Designing an antibody Fv against a Vgr OB-fold domain

The starting design was an antibody Fv modelled against a bacterial Gp5/Type VI secretion system Vgr protein OB-fold domain-containing protein. All structures and effects described here were computed by a prediction model, and real binding may differ.

Target: MIYHGIFRGICIDNLDPQARGRVLVRVPAVFGGDDASWAMPCRALGMPGAAPPSVGEAVWVMFEGGDPSHPVIMGTYPQ

Starting design: VH: EVKLQQSGAELVKPGASVKLSCTASGFSDTDRYIHWVKQRPGQGLEWIGRIDTEEGDTKYDPKFQGKATITVDMYSNIAYLRLTSLTSEDTAVYYCGRAAIKLRKFLWGAGTTVTVSS VL: DIELTQSPSSVPVTLGESVSISCRSSTSLLKPNRPSKIYWFLQRPGQSPQLLIYYVSLRQSGVSDRFSGSGSGTDFTLRISRVEAGDFGVYYCLQALKGLGTFGSGTKLEIK

Co-folded model of the target and the binder:
Amino acid sequence: MIYHGIFRGICIDNLDPQARGRVLVRVPAVFGGDDASWAMPCRALGMPGAAPPSVGEAVWVMFEGGDPSHPVIMGTYPQ
Amino acid sequence: EVKLQQSGAELVKPGASVKLSCTASGFSDTDRYIHWVKQRPGQGLEWIGRIDTEEGDTKYDPKFQGKATITVDMYSNIAYLRLTSLTSEDTAVYYCGRAAIKLRKFLWGAGTTVTVSS
Amino acid sequence: DIELTQSPSSVPVTLGESVSISCRSSTSLLKPNRPSKIYWFLQRPGQSPQLLIYYVSLRQSGVSDRFSGSGSGTDFTLRISRVEAGDFGVYYCLQALKGLGTFGSGTKLEIK
């Protein structure tokens, strides 16, 4: 299935074992309630790397080409 | 403080029902699932099922379908495990567990002993 | 239905040694960027279980780096380096699949 647009997620871990700056996220509308995926960060052009979301923080997620195996963290939002 | 507090020991007769409680405090809205686990004397852990505290839906191991019912009262933050048609095979310690995501911890209650004896 | 086989069923260990415990699943579900839902617990005598490792290799907060998890597909391993007195007890793996959980049969770590 292809998932276009933006989805709500939650950061459940921010210590990427591959040291690629990925964040482990739940996206219930896409993965189901207890599944999680490592997501790539999105960084503004010309800006230094930002700190990752805190564990438990709400995030906005999109998928590269709508592919649920390639989530991207677009930012955070207040809860 | 984040904790799970379980109800006290139960001594019940075969054929009866029992309702065990697990009171959750200090968890956040993102800590969705409460799990129940059984352990018979001298034996391993058996996963019974879990409830989604936001949506109320449940999942059960097939061995516990018809035996166990999990519910939650969201105002009191109490989860329940109801066991029916009790037999000696239901004599066990029953644990509840819940992840506290912000703490990177999974918390367990101390367990409730159920003894089914005639 | 998921079956989880742990080996060995018991292992005697001398303090300071390293040990590995195996967990083999009858079912594999590999998806890109999705860690397997494999968890490791320790239950010390007379106590509630304690989570050590979640999603194959991530340590619960406060768990010593002497514990490490690895594996993929159907084969998963918990390694305990420099075994201490507090490490003795029964270790359980658990696999979550389609919202259902299954515990392995347990591995007893005991003093040699």

Numbering runs sequentially along each chain, not by an antibody scheme. Light-chain CDR-L1 lay along the target's acidic loop, which carries D34 and D35, and reached W38 and S69. Light-chain Y55 and L58 rested on a patch formed by target I12, L24 and W38, while heavy-chain CDR-H3 met target I12, D13 and V55. Each step altered the template, meaning the best design so far, and was compared with it.

The first step was heavy-chain R32M, replacing a CDR-H1 arginine that grazed target P28. Computed binding was essentially unchanged, and the template stayed. Methionine found no lasting contact. Elsewhere, heavy-chain D31 gained a salt bridge to target R26 while heavy-chain R104 lost its bridge to target D13, changes that may have offset each other.

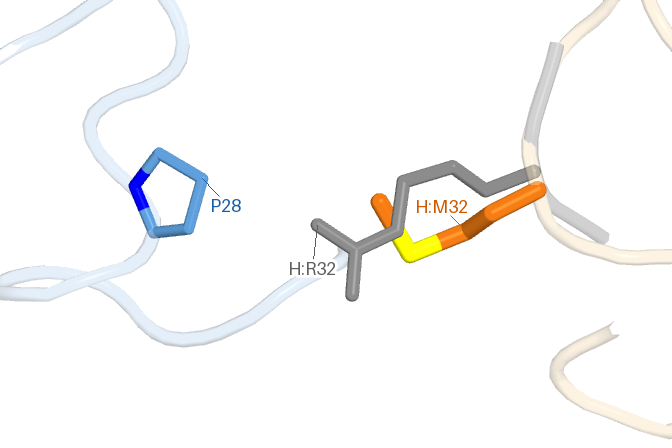
Heavy-chain R32M beside target P28, with the old side chain gray, the new one orange and target residues blue. The close-ups each come from a single predicted structure, whose polar contacts are dashed; some don't hold up in repeat predictions, and the text doesn't count them.

Next came light-chain R34V/K37G. The arginine had lain against target F31 and S37 and paired with D35, and the lysine had paired with D34 and D35. The combination was predicted to be tolerated, without improving on the template. Valine only brushed target A36 and S37, and glycine made no steady contact. New packing elsewhere, including heavy-chain I101 on target V55, may have compensated for the missing charges.

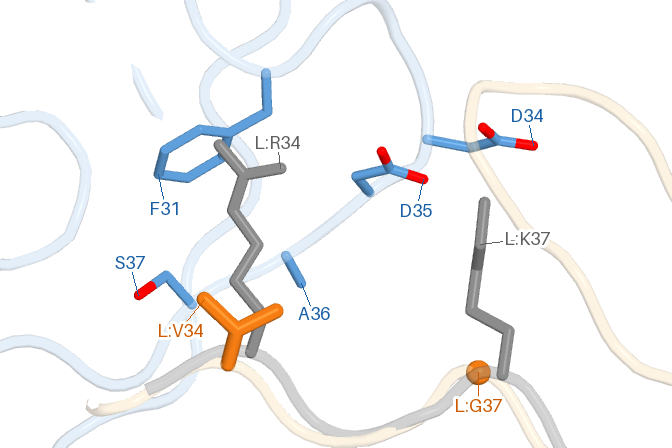
Light-chain R34V/K37G with target F31, D34, D35, A36 and S37.

The third step combined heavy-chain Y33G with light-chain R34L/Y55W. Heavy-chain Y33 had rested on target G33 and D34, and light-chain R34 had paired with D35. Light-chain Y55 had covered target I12 and L24 and hydrogen-bonded to the D34 backbone. This variant ranked far worse, and the model could not place it reliably. Three residues holding the same loop had changed together, so none could be singled out.

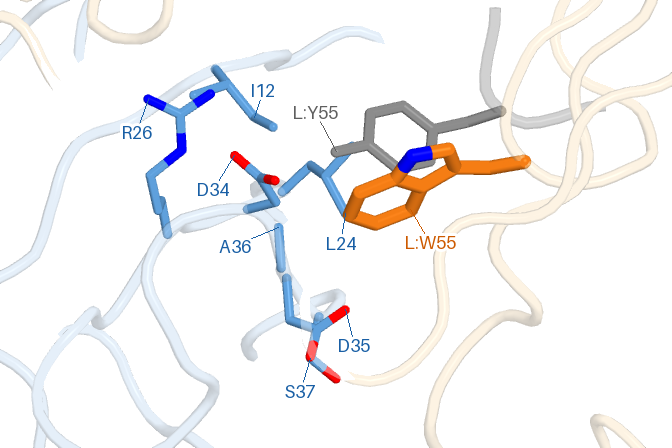
Light-chain Y55W among target I12, L24, R26 and D34 through S37.

Heavy-chain E55K reversed the charge of a CDR-H2 residue with no stable target contact. It ranked about level with the template and was set aside. Lysine also stayed clear of the target, which probably explains why the charge mattered so little.

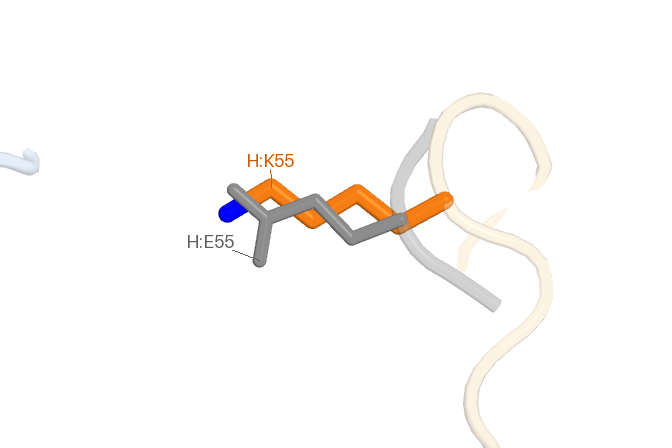
Heavy-chain E55K, with no target residue near enough to be drawn.

Light-chain P35F replaced a proline nestled against target L24 and W38. The substitution was predicted to be severely damaging and left no dependable pose. Proline is compact and restricts the backbone, so phenylalanine may have crowded the patch, loosened CDR-L1, or both.

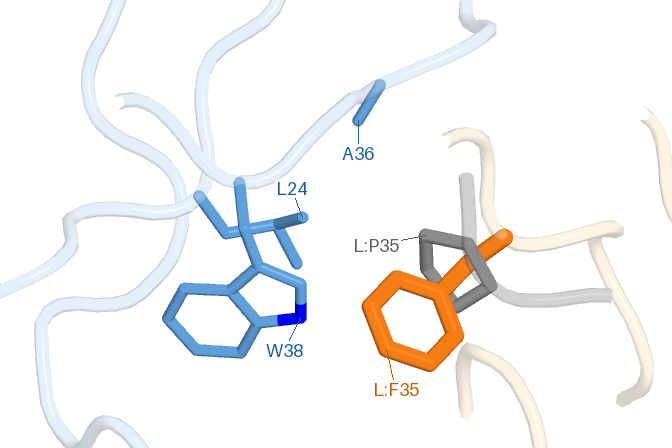
Light-chain P35F near target L24, A36 and W38.

The sixth step tested light-chain K37G alone, removing the lysine that bridged to target D34 and D35. The calculation was indifferent, and the lysine was retained. Glycine offered no replacement contact, so those salt bridges apparently contributed little net benefit in this template. Exposed charge pairs often gain little because they compete with water.

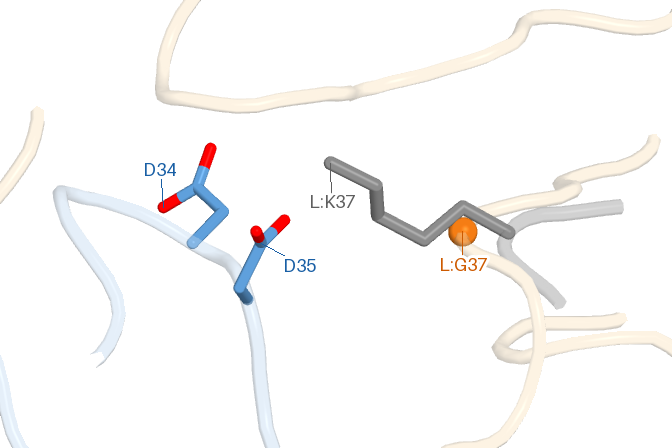
Light-chain K37G opposite target D34 and D35.

Heavy-chain D29S/R104K was then combined with light-chain K37R. Heavy-chain D29 had no steady partner, whereas R104 had paired with target D13, hydrogen-bonded to N14 and touched L15 and V55. Light-chain K37 had paired with both loop aspartates. Computed binding went up, and this became the template. Heavy-chain S29 grazed target Q79, and K104 kept the contacts with D13 and V55. Light-chain R37 lay along target D34 and D35, forming a salt bridge with the latter. Arginine's broad charged group may suit that loop, but the gain belonged to the set as a whole.

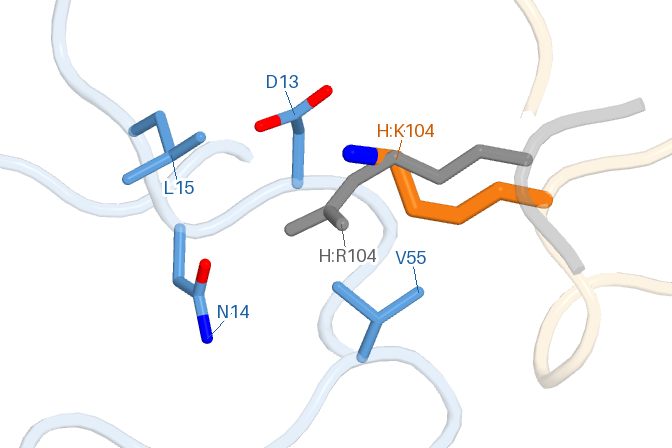
Heavy-chain R104K with target D13, N14, L15 and V55.

Heavy-chain R32G/K104R followed. R32 by now rested on target P28, and K104 engaged D13 and V55. The pair was disfavored by the calculation and dropped. Glycine had no steady contact, and the restored arginine touched target V55 without bridging to D13. Heavy-chain Y33 also lost a hydrogen bond to the target G33 backbone. These losses may have contributed, although arginine had reached target D13 in the starting design.

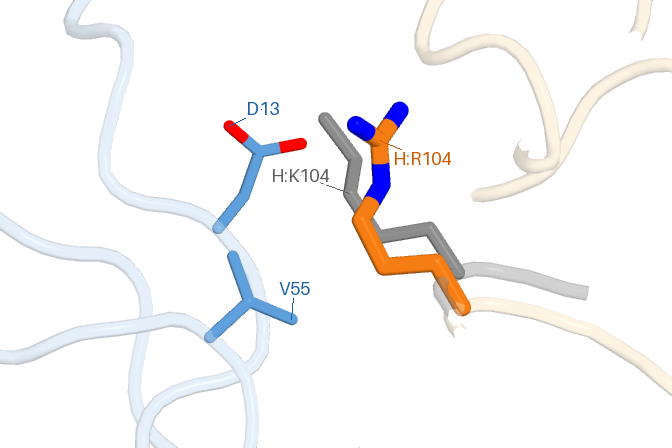
Heavy-chain K104R with target D13 and V55.

The ninth step joined heavy-chain R32V to light-chain N33H/R34Y. Heavy-chain R32 had touched target P28. Light-chain N33 had hydrogen-bonded with target S37, W38 and S69, largely through backbone atoms, and R34 had contacted F31, D35 and S37. Computed binding fell sharply, with no trustworthy placement of the Fv. Adjacent rings might have been hard to fit into this closely held part of CDR-L1, but the individual effects were unresolved.

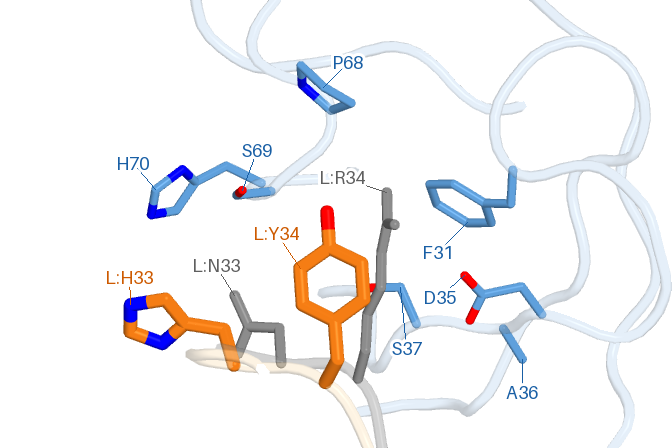
Light-chain N33H/R34Y laid onto the earlier design's pose, with target F31, D35 through S37 and P68 through H70.

Heavy-chain A99G and light-chain K31R together changed two residues that lacked steady target contacts. The variant ranked better and became the template. Heavy-chain G99 remained out of contact, but light-chain R31 formed a salt bridge with target D35. Nearby, light-chain R37 gained a hydrogen bond to the target D34 backbone, and light-chain Y55 gained bonds to D35 and the A36 backbone while leaving I12. A fuller polar network around the acidic loop was a plausible cause, though the glycine could have helped by adjusting CDR-H3.

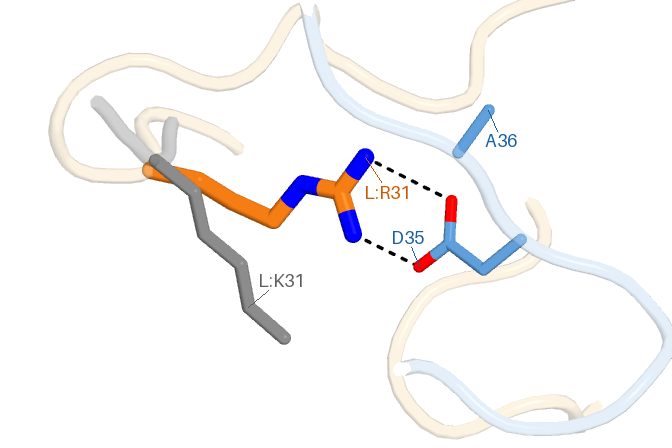
Light-chain K31R beside target D35 and A36.

The next step was light-chain R34V/R37G. R34 had been paired with target D35 and touched A36 and S37, while R37 had bridged to both D34 and D35. The pair was predicted to be highly damaging, and no convincing pose emerged. The same valine and glycine had been tolerated in the starting design, which suggests that the interface had come to rely more on its charge network. A tolerance seen in one template need not transfer to another.

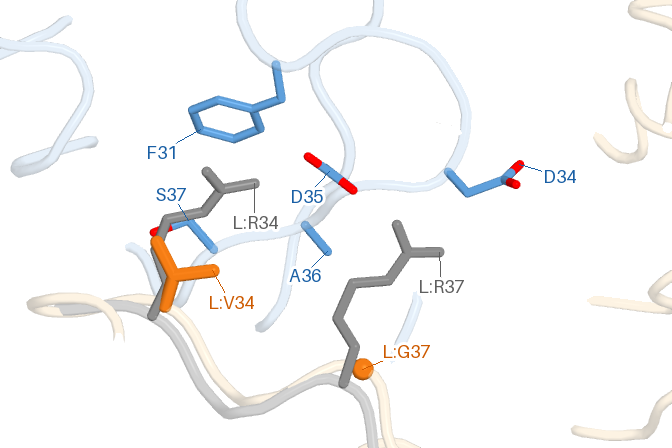
Light-chain R34V/R37G with target F31, D34, D35, A36 and S37.

Heavy-chain R32G was then tried alone, removing an arginine that now lay against target G33. This was predicted to be advantageous and was carried forward. Glycine only skimmed target R26 and G33, so new contacts did not explain the gain. Extra backbone freedom, or less positive charge near target R26, might have helped. The result also cast suspicion on K104R in the eighth step, although the templates differed.

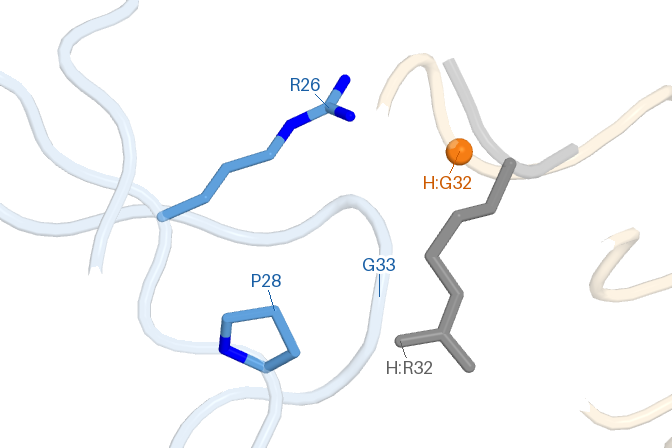
Heavy-chain R32G near target R26, P28 and G33.

Light-chain R31V replaced an arginine paired with target D35. Computed binding went down steeply, and the arginine stayed. Valine made no steady contact, and light-chain Y55 traded its hydrogen bonds with target D35 and A36 for its earlier bond to the D34 backbone. This reversal suggested that R31 helped organize its neighbors as well as supplying a salt bridge.

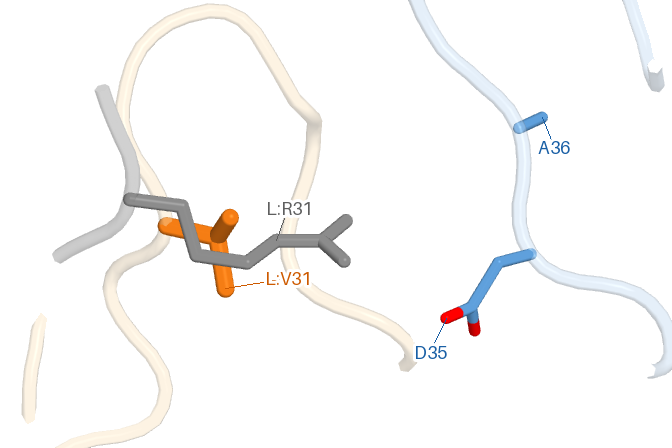
Light-chain R31V beside target D35 and A36.

The fourteenth step paired heavy-chain D31F with light-chain N33L. The aspartate had only marginal contact with target R26, whereas the asparagine now packed and hydrogen-bonded against target S69 and H70. The calculation strongly disfavored the variant and gave it no reliable position. Leucine resembles asparagine in size but cannot form side-chain hydrogen bonds, making it a reasonable suspect, though the phenylalanine could also have been responsible.

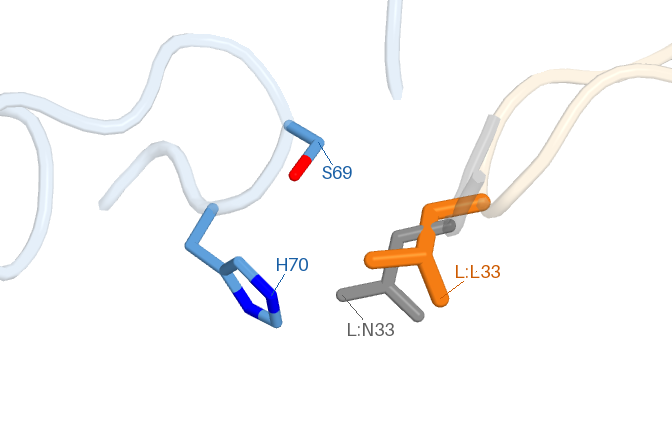
Light-chain N33L with target S69 and H70.

Heavy-chain Y33L was next combined with light-chain R34F. The tyrosine had lain on target G33 and D34 and bonded to the G33 backbone. The arginine had touched target F31 and S37 and bonded to D35 and A36. The design ranked worse and was not kept. Leucine retained only the contact with target D34. Phenylalanine spread over target F31, D35, A36, S37 and S69, but the arginine's salt bridge was gone, as was the one from light-chain R37 to target D35. Broader packing apparently failed to repay the lost polar interactions, even with a new bridge from heavy-chain R50 to target D34.

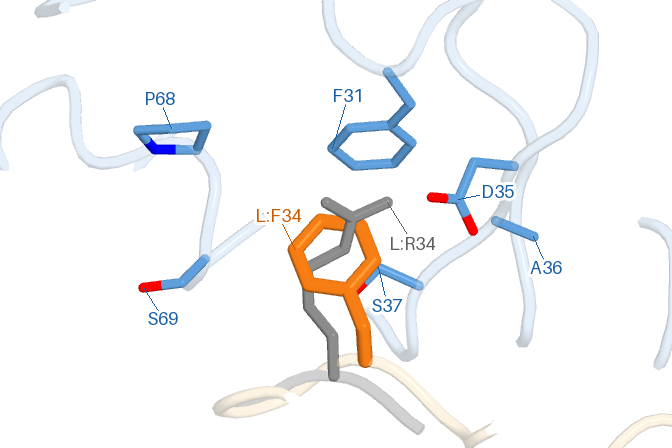
Light-chain R34F with target F31, D35, A36, S37, P68 and S69.

Light-chain L58I exchanged a leucine resting on target P17 and W38 for its isomer. The change was predicted to be damaging, so leucine remained. Isoleucine kept the contact with W38 but lost P17, probably because branching closer to the backbone fitted this surface less well.

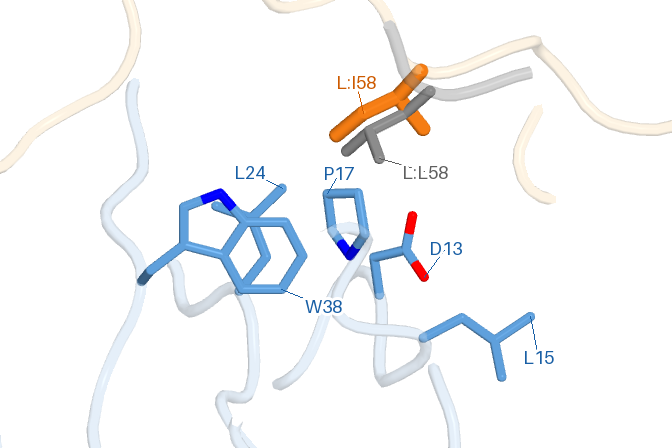
Light-chain L58I among target D13, L15, P17, L24 and W38.

Light-chain R37I replaced the arginine bridging target D34 and D35. Computed binding went down, and the template stood. Isoleucine scarcely reached D35 and could not pair with either aspartate. Since glycine had been tolerated here at the outset, the charge seemed to matter more in the later network, though isoleucine's branched shape may also have fitted poorly.

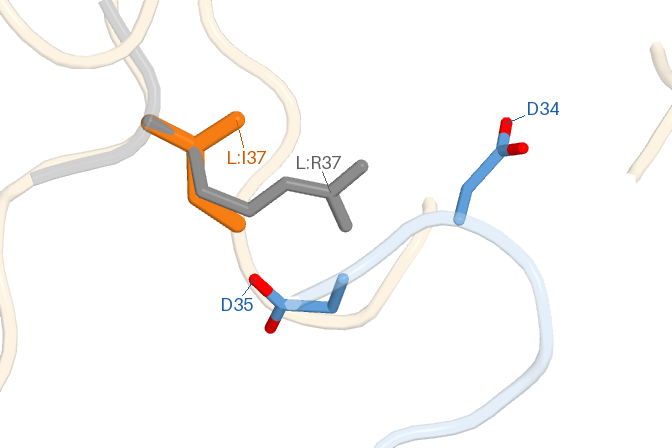
Light-chain R37I opposite target D34 and D35.

The best design overall came from the twelfth step and carried heavy-chain D29S/R32G/A99G/R104K and light-chain K31R/K37R. It ranked far better than the start, with moderate confidence in its predicted interface.

Final design: VH: EVKLQQSGAELVKPGASVKLSCTASGFSSTDGYIHWVKQRPGQGLEWIGRIDTEEGDTKYDPKFQGKATITVDMYSNIAYLRLTSLTSEDTAVYYCGRGAIKLKKFLWGAGTTVTVSS VL: DIELTQSPSSVPVTLGESVSISCRSSTSLLRPNRPSRIYWFLQRPGQSPQLLIYYVSLRQSGVSDRFSGSGSGTDFTLRISRVEAGDFGVYYCLQALKGLGTFGSGTKLEIK

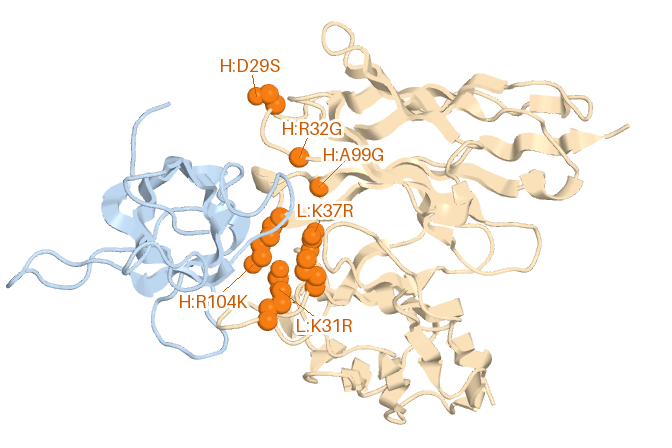
The final complex, with the target pale blue, the binder pale orange and side chains that differ from the start shown as orange spheres.

Above all, the predictions favored positive, hydrogen-bonding side chains around target D34 and D35, supplied by arginines at light-chain 31, 34 and 37. Tyrosines at light-chain 55 and heavy-chain 33 added packing and hydrogen bonds along the same loop. Near target W38, the preferred shapes were a compact proline at light-chain 35 and leucine at light-chain 58. A small polar asparagine at light-chain 33 met target S69 and H70, though it was never changed alone. On the heavy chain, K104 paired with target D13, I101 covered target I10 and I12, and position 32 did better as glycine than as arginine.

The calculations argued against hydrophobic replacements in the established arginine network, against a bulky ring at light-chain 35, and against isoleucine at light-chain 58. They favored keeping the close-fitting residues and building a connected polar network around the target's acidic loop.